User: The target is a YdhR family protein from Mycobacteriales.

Target sequence: MHAQLITYKPAGIDNDRYAAEFIEPFTEYFAGLDTLVTKVWFGSPDTPVHGGFYVWQNKEAMDAFMSSDAAKDIMSREYITELTSQDWPVNVPSSIRSRGLSEANAV

Starting nanobody, numbered sequentially: QVQLVESGGGLVQPGGRLRLSCAASGFTFSTAYMQWYRQSPGTERELVAAIGKDGGFTDYGDSVKGRFTISRDNAKTTVYLEMNSLKPEDTATYYCSAYSRGTEYWGRGTQVTVSS

Folding the sequences together gives this model.
Amino acid sequence: MHAQLITYKPAGIDNDRYAAEFIEPFTEYFAGLDTLVTKVWFGSPDTPVHGGFYVWQNKEAMDAFMSSDAAKDIMSREYITELTSQDWPVNVPSSIRSRGLSEANAV
Amino acid sequence: QVQLVESGGGLVQPGGRLRLSCAASGFTFSTAYMQWYRQSPGTERELVAAIGKDGGFTDYGDSVKGRFTISRDNAKTTVYLEMNSLKPEDTATYYCSAYSRGTEYWGRGTQVTVSS
Repeated sequence: MHAQLITYKPAGIDNDRYAAEFIEPFTEYFAGLDTLVTKVWFGSPDTPVHGGFYVWQNKEAMDAFMSSDAAKDIMSREYITELTSQDWPVNVPSSIRSRGLSEANAV
Repeated sequence: QVQLVESGGGLVQPGGRLRLSCAASGFTFSTAYMQWYRQSPGTERELVAAIGKDGGFTDYGDSVKGRFTISRDNAKTTVYLEMNSLKPEDTATYYCSAYSRGTEYWGRGTQVTVSS
């Protein structure tokens, strides 16, 4: 399993357009992505930093997403600014023990 | 008309360095996701490096991390690849790519040959 933190700052788009054009479609995209173990979305209309914490099945799954048309589309959206990404291998036993992962998701 | 023109390729000895340039026109460069790919004969293209708008995000293929650096100059509409500590395995045609407004554009490539 491989963890990823992506952060960015939405700018130059109102909250309704951001929700309709970005949050809703990409919520459905990630919900259908079989190689994604979990994603915790963060940020609210009142906060400048948005993003997600991802757990991928493996590093190869993360790399496939980052080179996908979906990731390229995200990276090229005018209102997605200051995007960063960091990633790490997951400590699976500790993450299960502290309820960060379920045993059913830890394969 | 979109154009991506790579330059700076050539023959270099192992341990050498090169700087590739990709001059871009015909699209909004400042928001484009810019990439370098490479391909050797008989292989699939592989990602070498990528850079987001403003240079705030960079990504590298595992085999080039720590040796190659991608950068961009939005005023000159140009993306660069600084290639250090070159190895024979880096021999390939290097392609510039831009992703802009749902479309991916490709240059014609520049040859890099690392050989003694």

Advisor: Every structure here, and every gain, loss or tie, is a computed estimate rather than a measurement.

User: The first step pairs Asp59→Glu in the binder's CDR2 with Tyr99→Phe in CDR3. Asp59 has no lasting target contact, while Tyr99 lies against the target's Lys72 and Asp73. What happens?

Advisor: Predicted binding is reduced, and the nanobody cannot be placed reliably. Tyrosine's hydroxyl may suit those charged neighbors, but either substitution could be responsible.

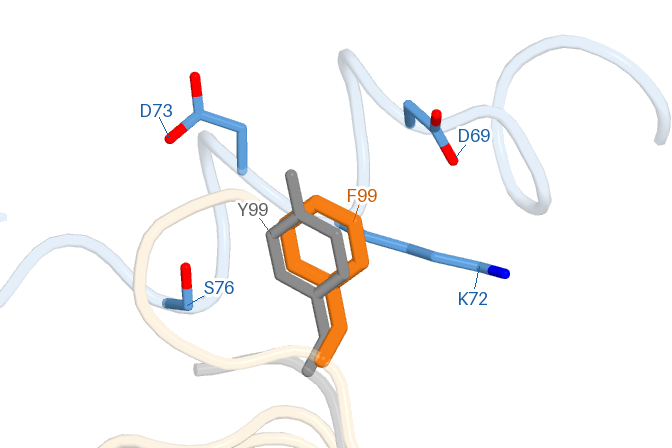
Tyr99→Phe near the target's Asp69, Lys72 and Asp73, with the old side chain gray, the new one orange and target residues blue. Here and below, any dashes link polar atoms that lie close in one sampled model; a bond that most other predictions lack is treated as absent in the text.

User: What about Asp59→Glu with Tyr33→Leu? In CDR1, Tyr33 rests against the target's Lys72 and Met75.

Advisor: The pair comes out far behind the starting design in the prediction, with an uncertain pose. Leucine may cover those long side chains less well than a ring, though Glu59 again complicates the reading.

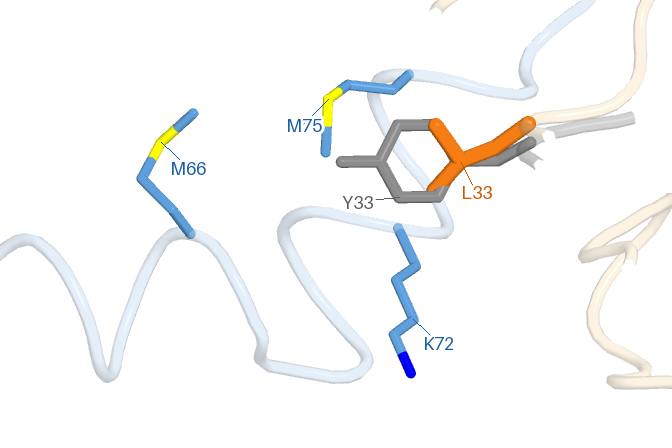
Tyr33→Leu beside the target's Met66, Lys72 and Met75.

User: And Phe57→Ile? This CDR2 ring touches the target's Met66, Met75, Leu83 and Ser85.

Advisor: Predicted affinity decreases sharply, and no dependable arrangement emerges. Isoleucine is hydrophobic too, but is probably too short and branched to span this largely nonpolar patch.

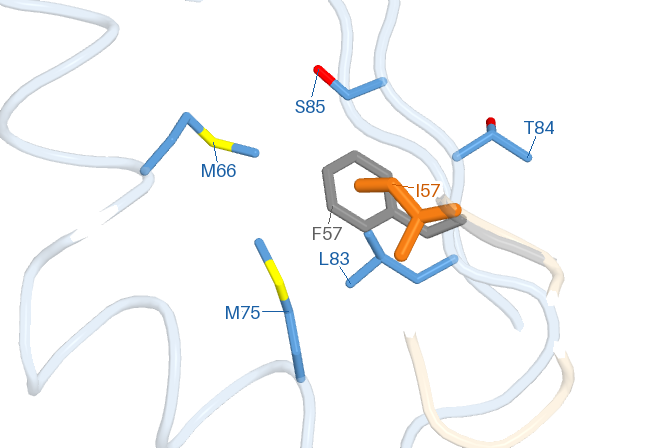
Phe57→Ile with the target's Met66, Met75, Leu83 and Ser85.

User: Lys53 in CDR2 hydrogen-bonds to the target backbone at Met75, Arg77 and Ile80, and leans on Glu78. How does Lys53→Trp fare?

Advisor: It falls behind in the prediction, with its placement unresolved. Lysine's flexible, charged tip can serve several backbone carbonyls at once, which a rigid indole probably cannot.

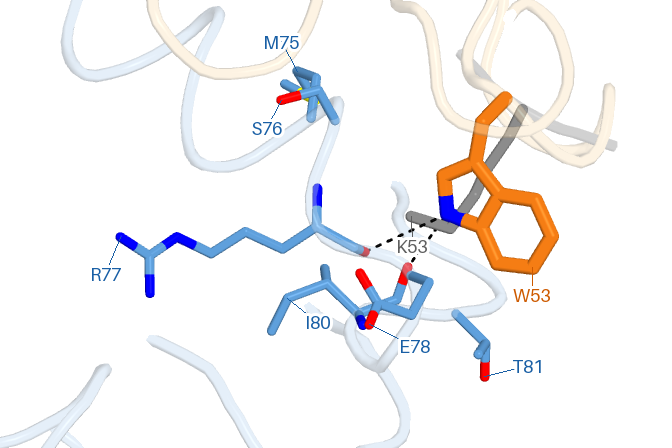
Lys53→Trp among the target's Met75, Arg77, Glu78 and Ile80.

User: What does Tyr99→Lys do, replacing the ring next to the target's Lys72 and Asp73?

Advisor: Predicted binding is greatly reduced, and the pose is unreliable. Although lysine could pair with Asp73, losing the ring and bringing positive charge near Lys72 may cost more.

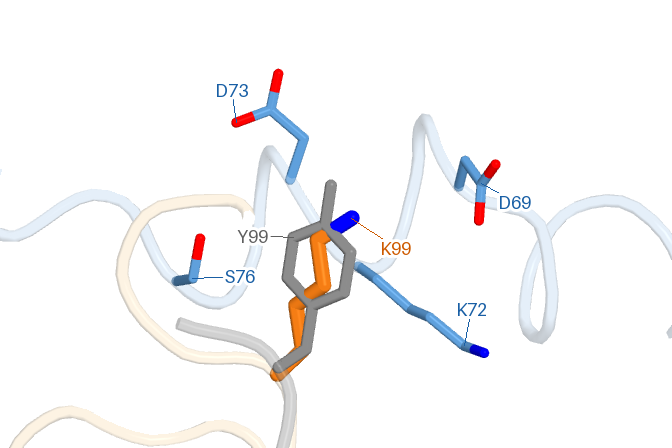
Tyr99→Lys near the target's Asp69, Lys72 and Asp73.

User: How about Gly56→Phe in CDR2? The glycine only grazes the target's Leu83.

Advisor: Predicted affinity increases, and this design becomes the reference. Phe56 lies against the target's Glu82 and Thr84, and the binder's Phe57 gains a backbone-to-backbone hydrogen bond with Leu83. The added surface and that bond apparently outweigh the loss of Lys53's bond to the target's Arg77.

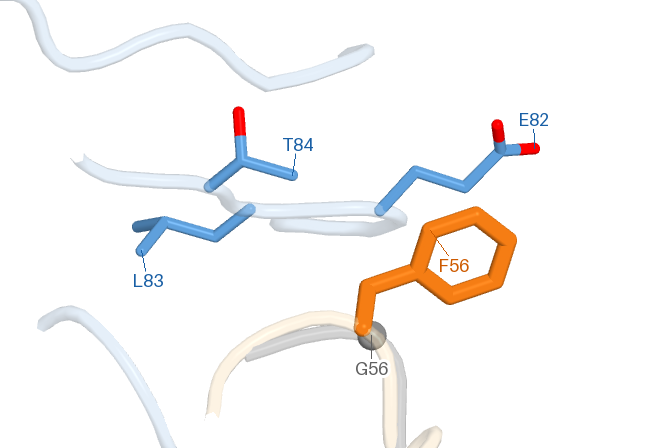
Gly56→Phe alongside the target's Glu82, Leu83 and Thr84.

User: Suppose Tyr33→Gln comes with Phe56→Asn, replacing the rings that meet the target at Lys72 and Met75, and at Glu82 and Thr84, respectively?

Advisor: The prediction puts this far behind the reference and gives no trustworthy pose. Smaller polar amides probably sacrifice packing at both sites, in unknown shares.

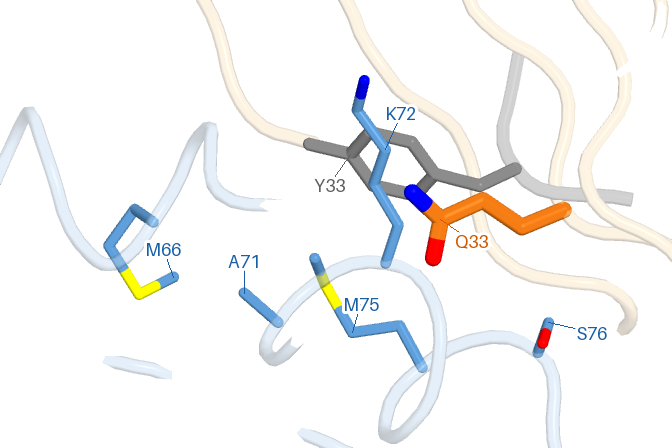
Tyr33→Gln near the target's Met66, Lys72 and Met75.

User: What about Phe57→Tyr, at the ring touching the target's Met66, Met75, Leu83 and Ser85?

Advisor: Predicted binding is essentially unchanged, so the reference keeps Phe57. Tyrosine preserves all four contacts and the backbone bond to Leu83, suggesting that the hydroxyl fits but adds little.

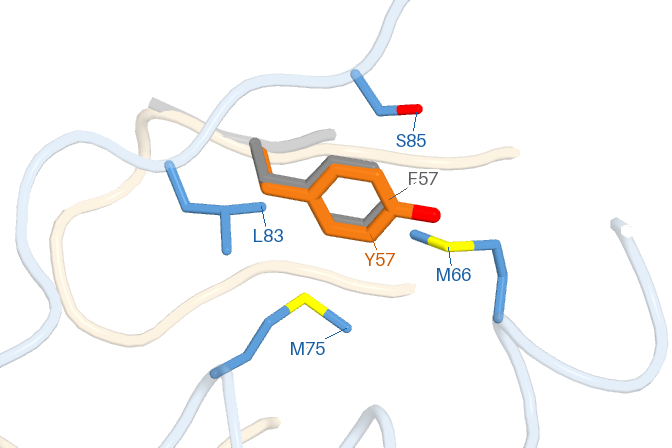
Phe57→Tyr with the target's Met66, Met75, Leu83 and Ser85.

User: Now take Lys53→Ser with Asp54→Ile. In the reference, Lys53 touches the target's Ser76 and Glu78 and bonds to Ile80's backbone, while Asp54 bonds to Glu82's backbone.

Advisor: There is a large decrease in predicted affinity, and the binder's position is uncertain. Serine lacks lysine's reach and isoleucine's side chain cannot hydrogen-bond, so both links to this target loop may be lost.

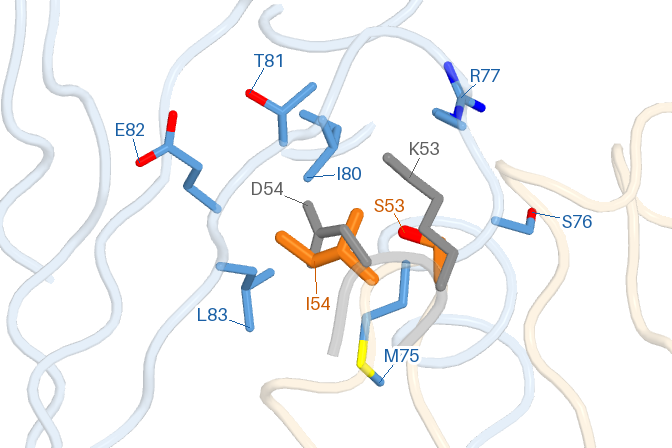
Lys53→Ser and Asp54→Ile by the target's Met75, Ser76, Ile80 and Glu82.

User: What if Phe57→Trp enlarges the ring on the target's Met66, Met75, Leu83 and Ser85?

Advisor: It comes out far behind in the prediction. Tryptophan keeps those neighbors and adds Thr84, but the backbone bond to Leu83 disappears. Its bulk may push the two backbones apart.

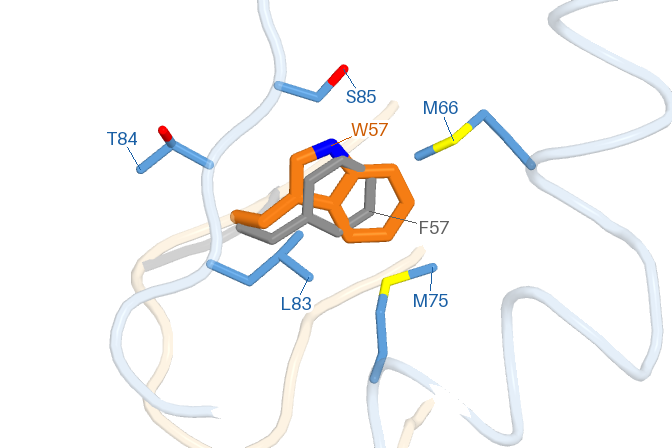
Phe57→Trp with the target's Met66, Met75, Leu83, Thr84 and Ser85.

User: Glu104 in CDR3 forms a salt bridge with the target's Lys72 but also sits near the like-charged Asp69. What follows from Glu104→Asp?

Advisor: The two are about level in the prediction, and Glu104 stays. Aspartate retains both the attraction and the repulsion, so charge may matter more than length. A salt bridge between the binder's Asp62 and the target's Lys59 also appears, without evident benefit.

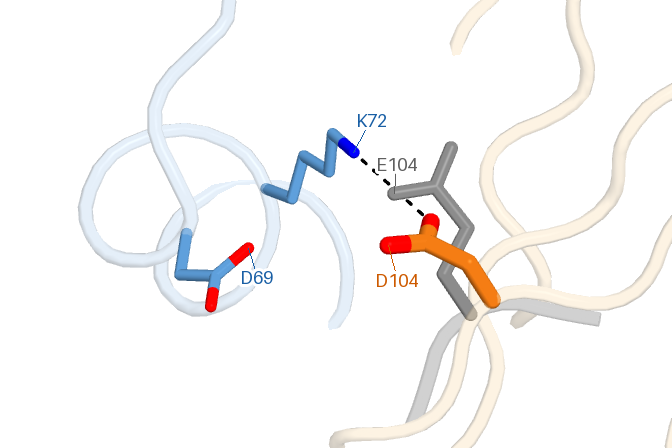
Glu104→Asp near the target's Asp69 and Lys72.

User: And Phe56→Asn alone, replacing the ring against the target's Glu82 and Thr84?

Advisor: Predicted binding is reduced. Asparagine still meets Glu82 but loses Thr84, which suggests that this position benefits from a side chain broad enough to cover both.

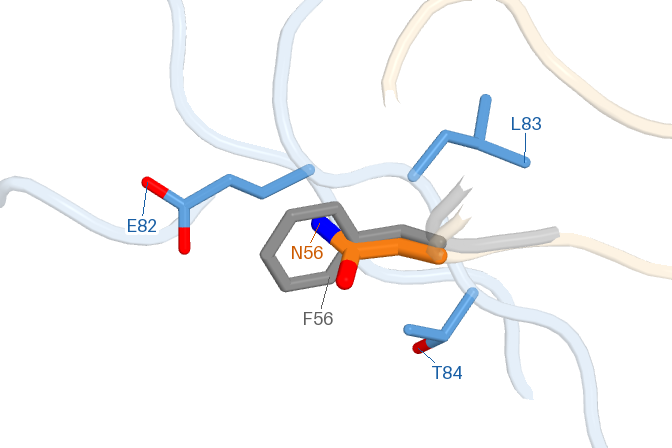
Phe56→Asn alongside the target's Glu82, Leu83 and Thr84.

User: How do Asp54→Phe and Phe57→Glu fare together? Asp54 bonds to the target's Glu82 backbone, and Phe57 occupies the patch around Met66, Met75 and Leu83.

Advisor: Predicted affinity drops steeply, with no well-defined pose. Removing a hydrogen-bonding group and putting charge on a nonpolar patch could each hurt, and this step cannot separate them.

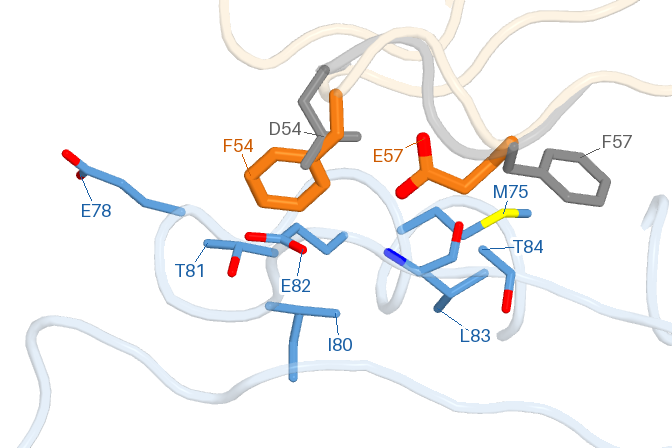
Phe57→Glu and Asp54→Phe, overlaid on the earlier design's pose, near the target's Met75, Ile80, Glu82 and Leu83.

User: What about Phe57→Gly, removing the side chain that touches the target's Met66, Met75, Leu83 and Ser85?

Advisor: The variant trails the reference by a wide margin in the prediction and cannot be positioned with confidence. Glycine presumably leaves the patch uncovered and loosens CDR2.

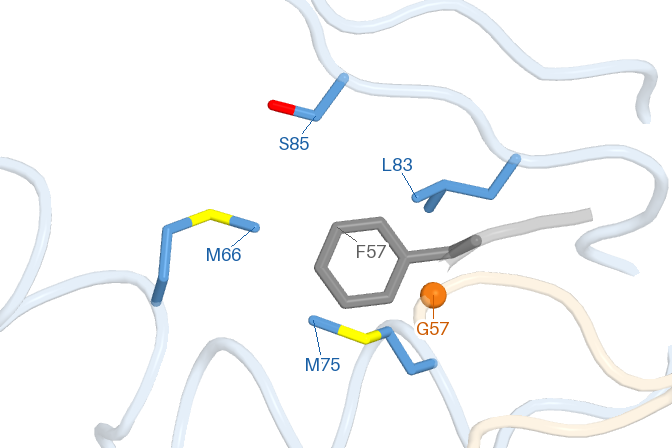
Phe57→Gly with the target's Met66, Met75, Leu83 and Ser85.

User: And Phe57→Ile at that same patch, now that Phe56 is next door?

Advisor: Predicted binding is again greatly reduced, and the pose is doubtful. The neighboring ring does not appear to compensate for losing this one.

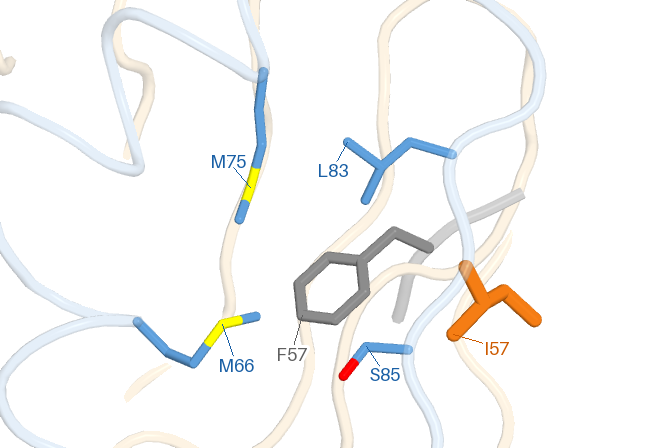
Phe57→Ile by the target's Met66, Met75, Leu83 and Ser85.

User: Thr31 in CDR1 rests on the target's Glu78. What does Thr31→Leu do?

Advisor: Predicted affinity barely moves, so Thr31 remains. Leucine touches the same glutamate, and extra hydrophobic bulk probably offers little beside a charged residue.

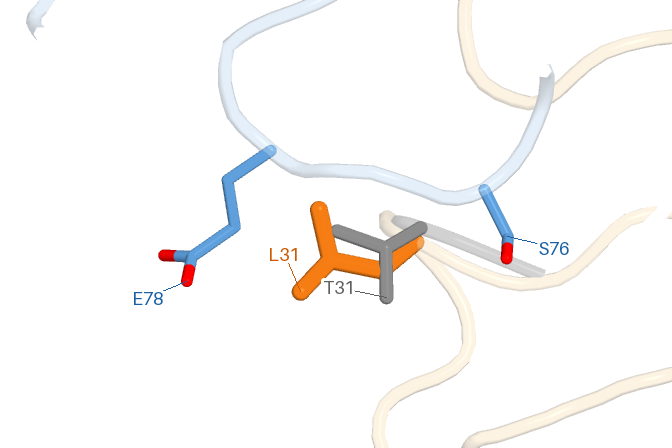
Thr31→Leu near the target's Ser76 and Glu78.

User: What about Gly52→Ser with Phe57→Tyr, both in CDR2? Gly52 has no consistent target contact, while Phe57 meets the target's Met66, Met75, Leu83 and Ser85.

Advisor: This pair comes out ahead in the prediction and becomes the reference. Ser52 just brushes Met75, Tyr57 keeps the earlier contacts, and the binder's Lys53 regains hydrogen bonds to the target backbone at Met75 and Arg77. Since Tyr57 alone made little difference, serine probably contributes, by itself or together with tyrosine, perhaps by steadying the loop that aims Lys53.

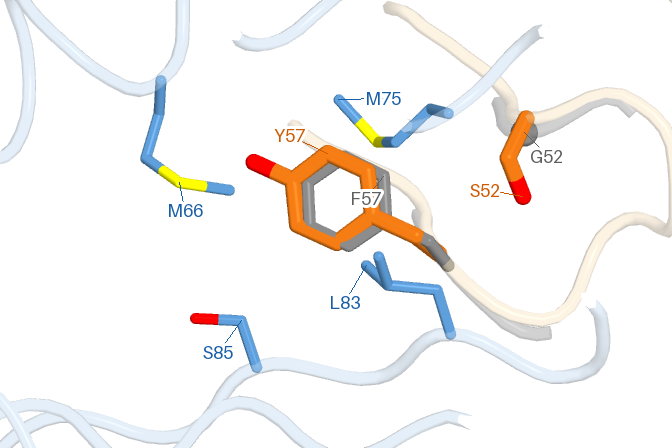
Phe57→Tyr and Gly52→Ser with the target's Met66, Met75, Leu83 and Ser85.

User: Which design is best overall?

Advisor: The one carrying Gly52→Ser, Gly56→Phe and Phe57→Tyr. Its predicted binding is much improved over the start, though the modelled interface is only moderately certain.

Final sequence: QVQLVESGGGLVQPGGRLRLSCAASGFTFSTAYMQWYRQSPGTERELVAAISKDGFYTDYGDSVKGRFTISRDNAKTTVYLEMNSLKPEDTATYYCSAYSRGTEYWGRGTQVTVSS

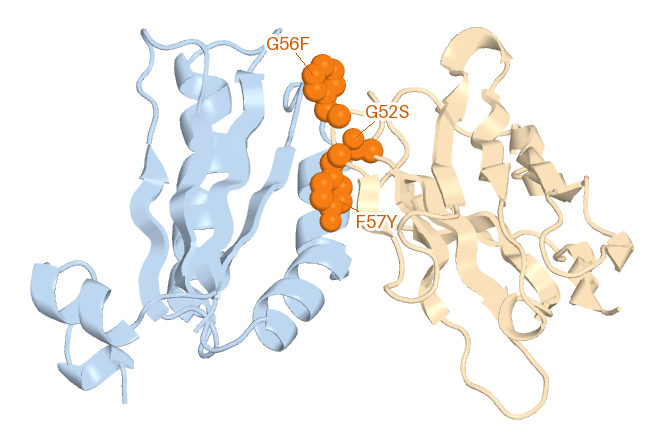
The whole final complex, with the target pale blue, the binder pale orange and side chains that differ from the start as orange spheres.

User: What does this target want from a binder?

Advisor: The predictions favor an interface centered on CDR2. Binder position 57 needs phenylalanine or tyrosine against the target's Met66, Met75, Leu83 and Ser85, ideally with a backbone bond to Leu83. Position 56 does best with phenylalanine across Glu82 and Thr84. Lys53 supplies a long hydrogen-bond donor for the target's backbone, apparently helped by Ser52, and Asp54 adds a bond to Glu82's backbone.

Around the target's Lys72, the models favor keeping the binder's Tyr33 and Tyr99, with either acidic residue at 104. Position 31 accepts threonine or leucine.

On the binder, the predictions argue against isoleucine, glycine or tryptophan at 57, asparagine at 56, tryptophan at 53 and lysine at 99. The cases against glutamate at 57 and against replacing Tyr33 or Asp54 are less certain, because those substitutions only appear in pairs.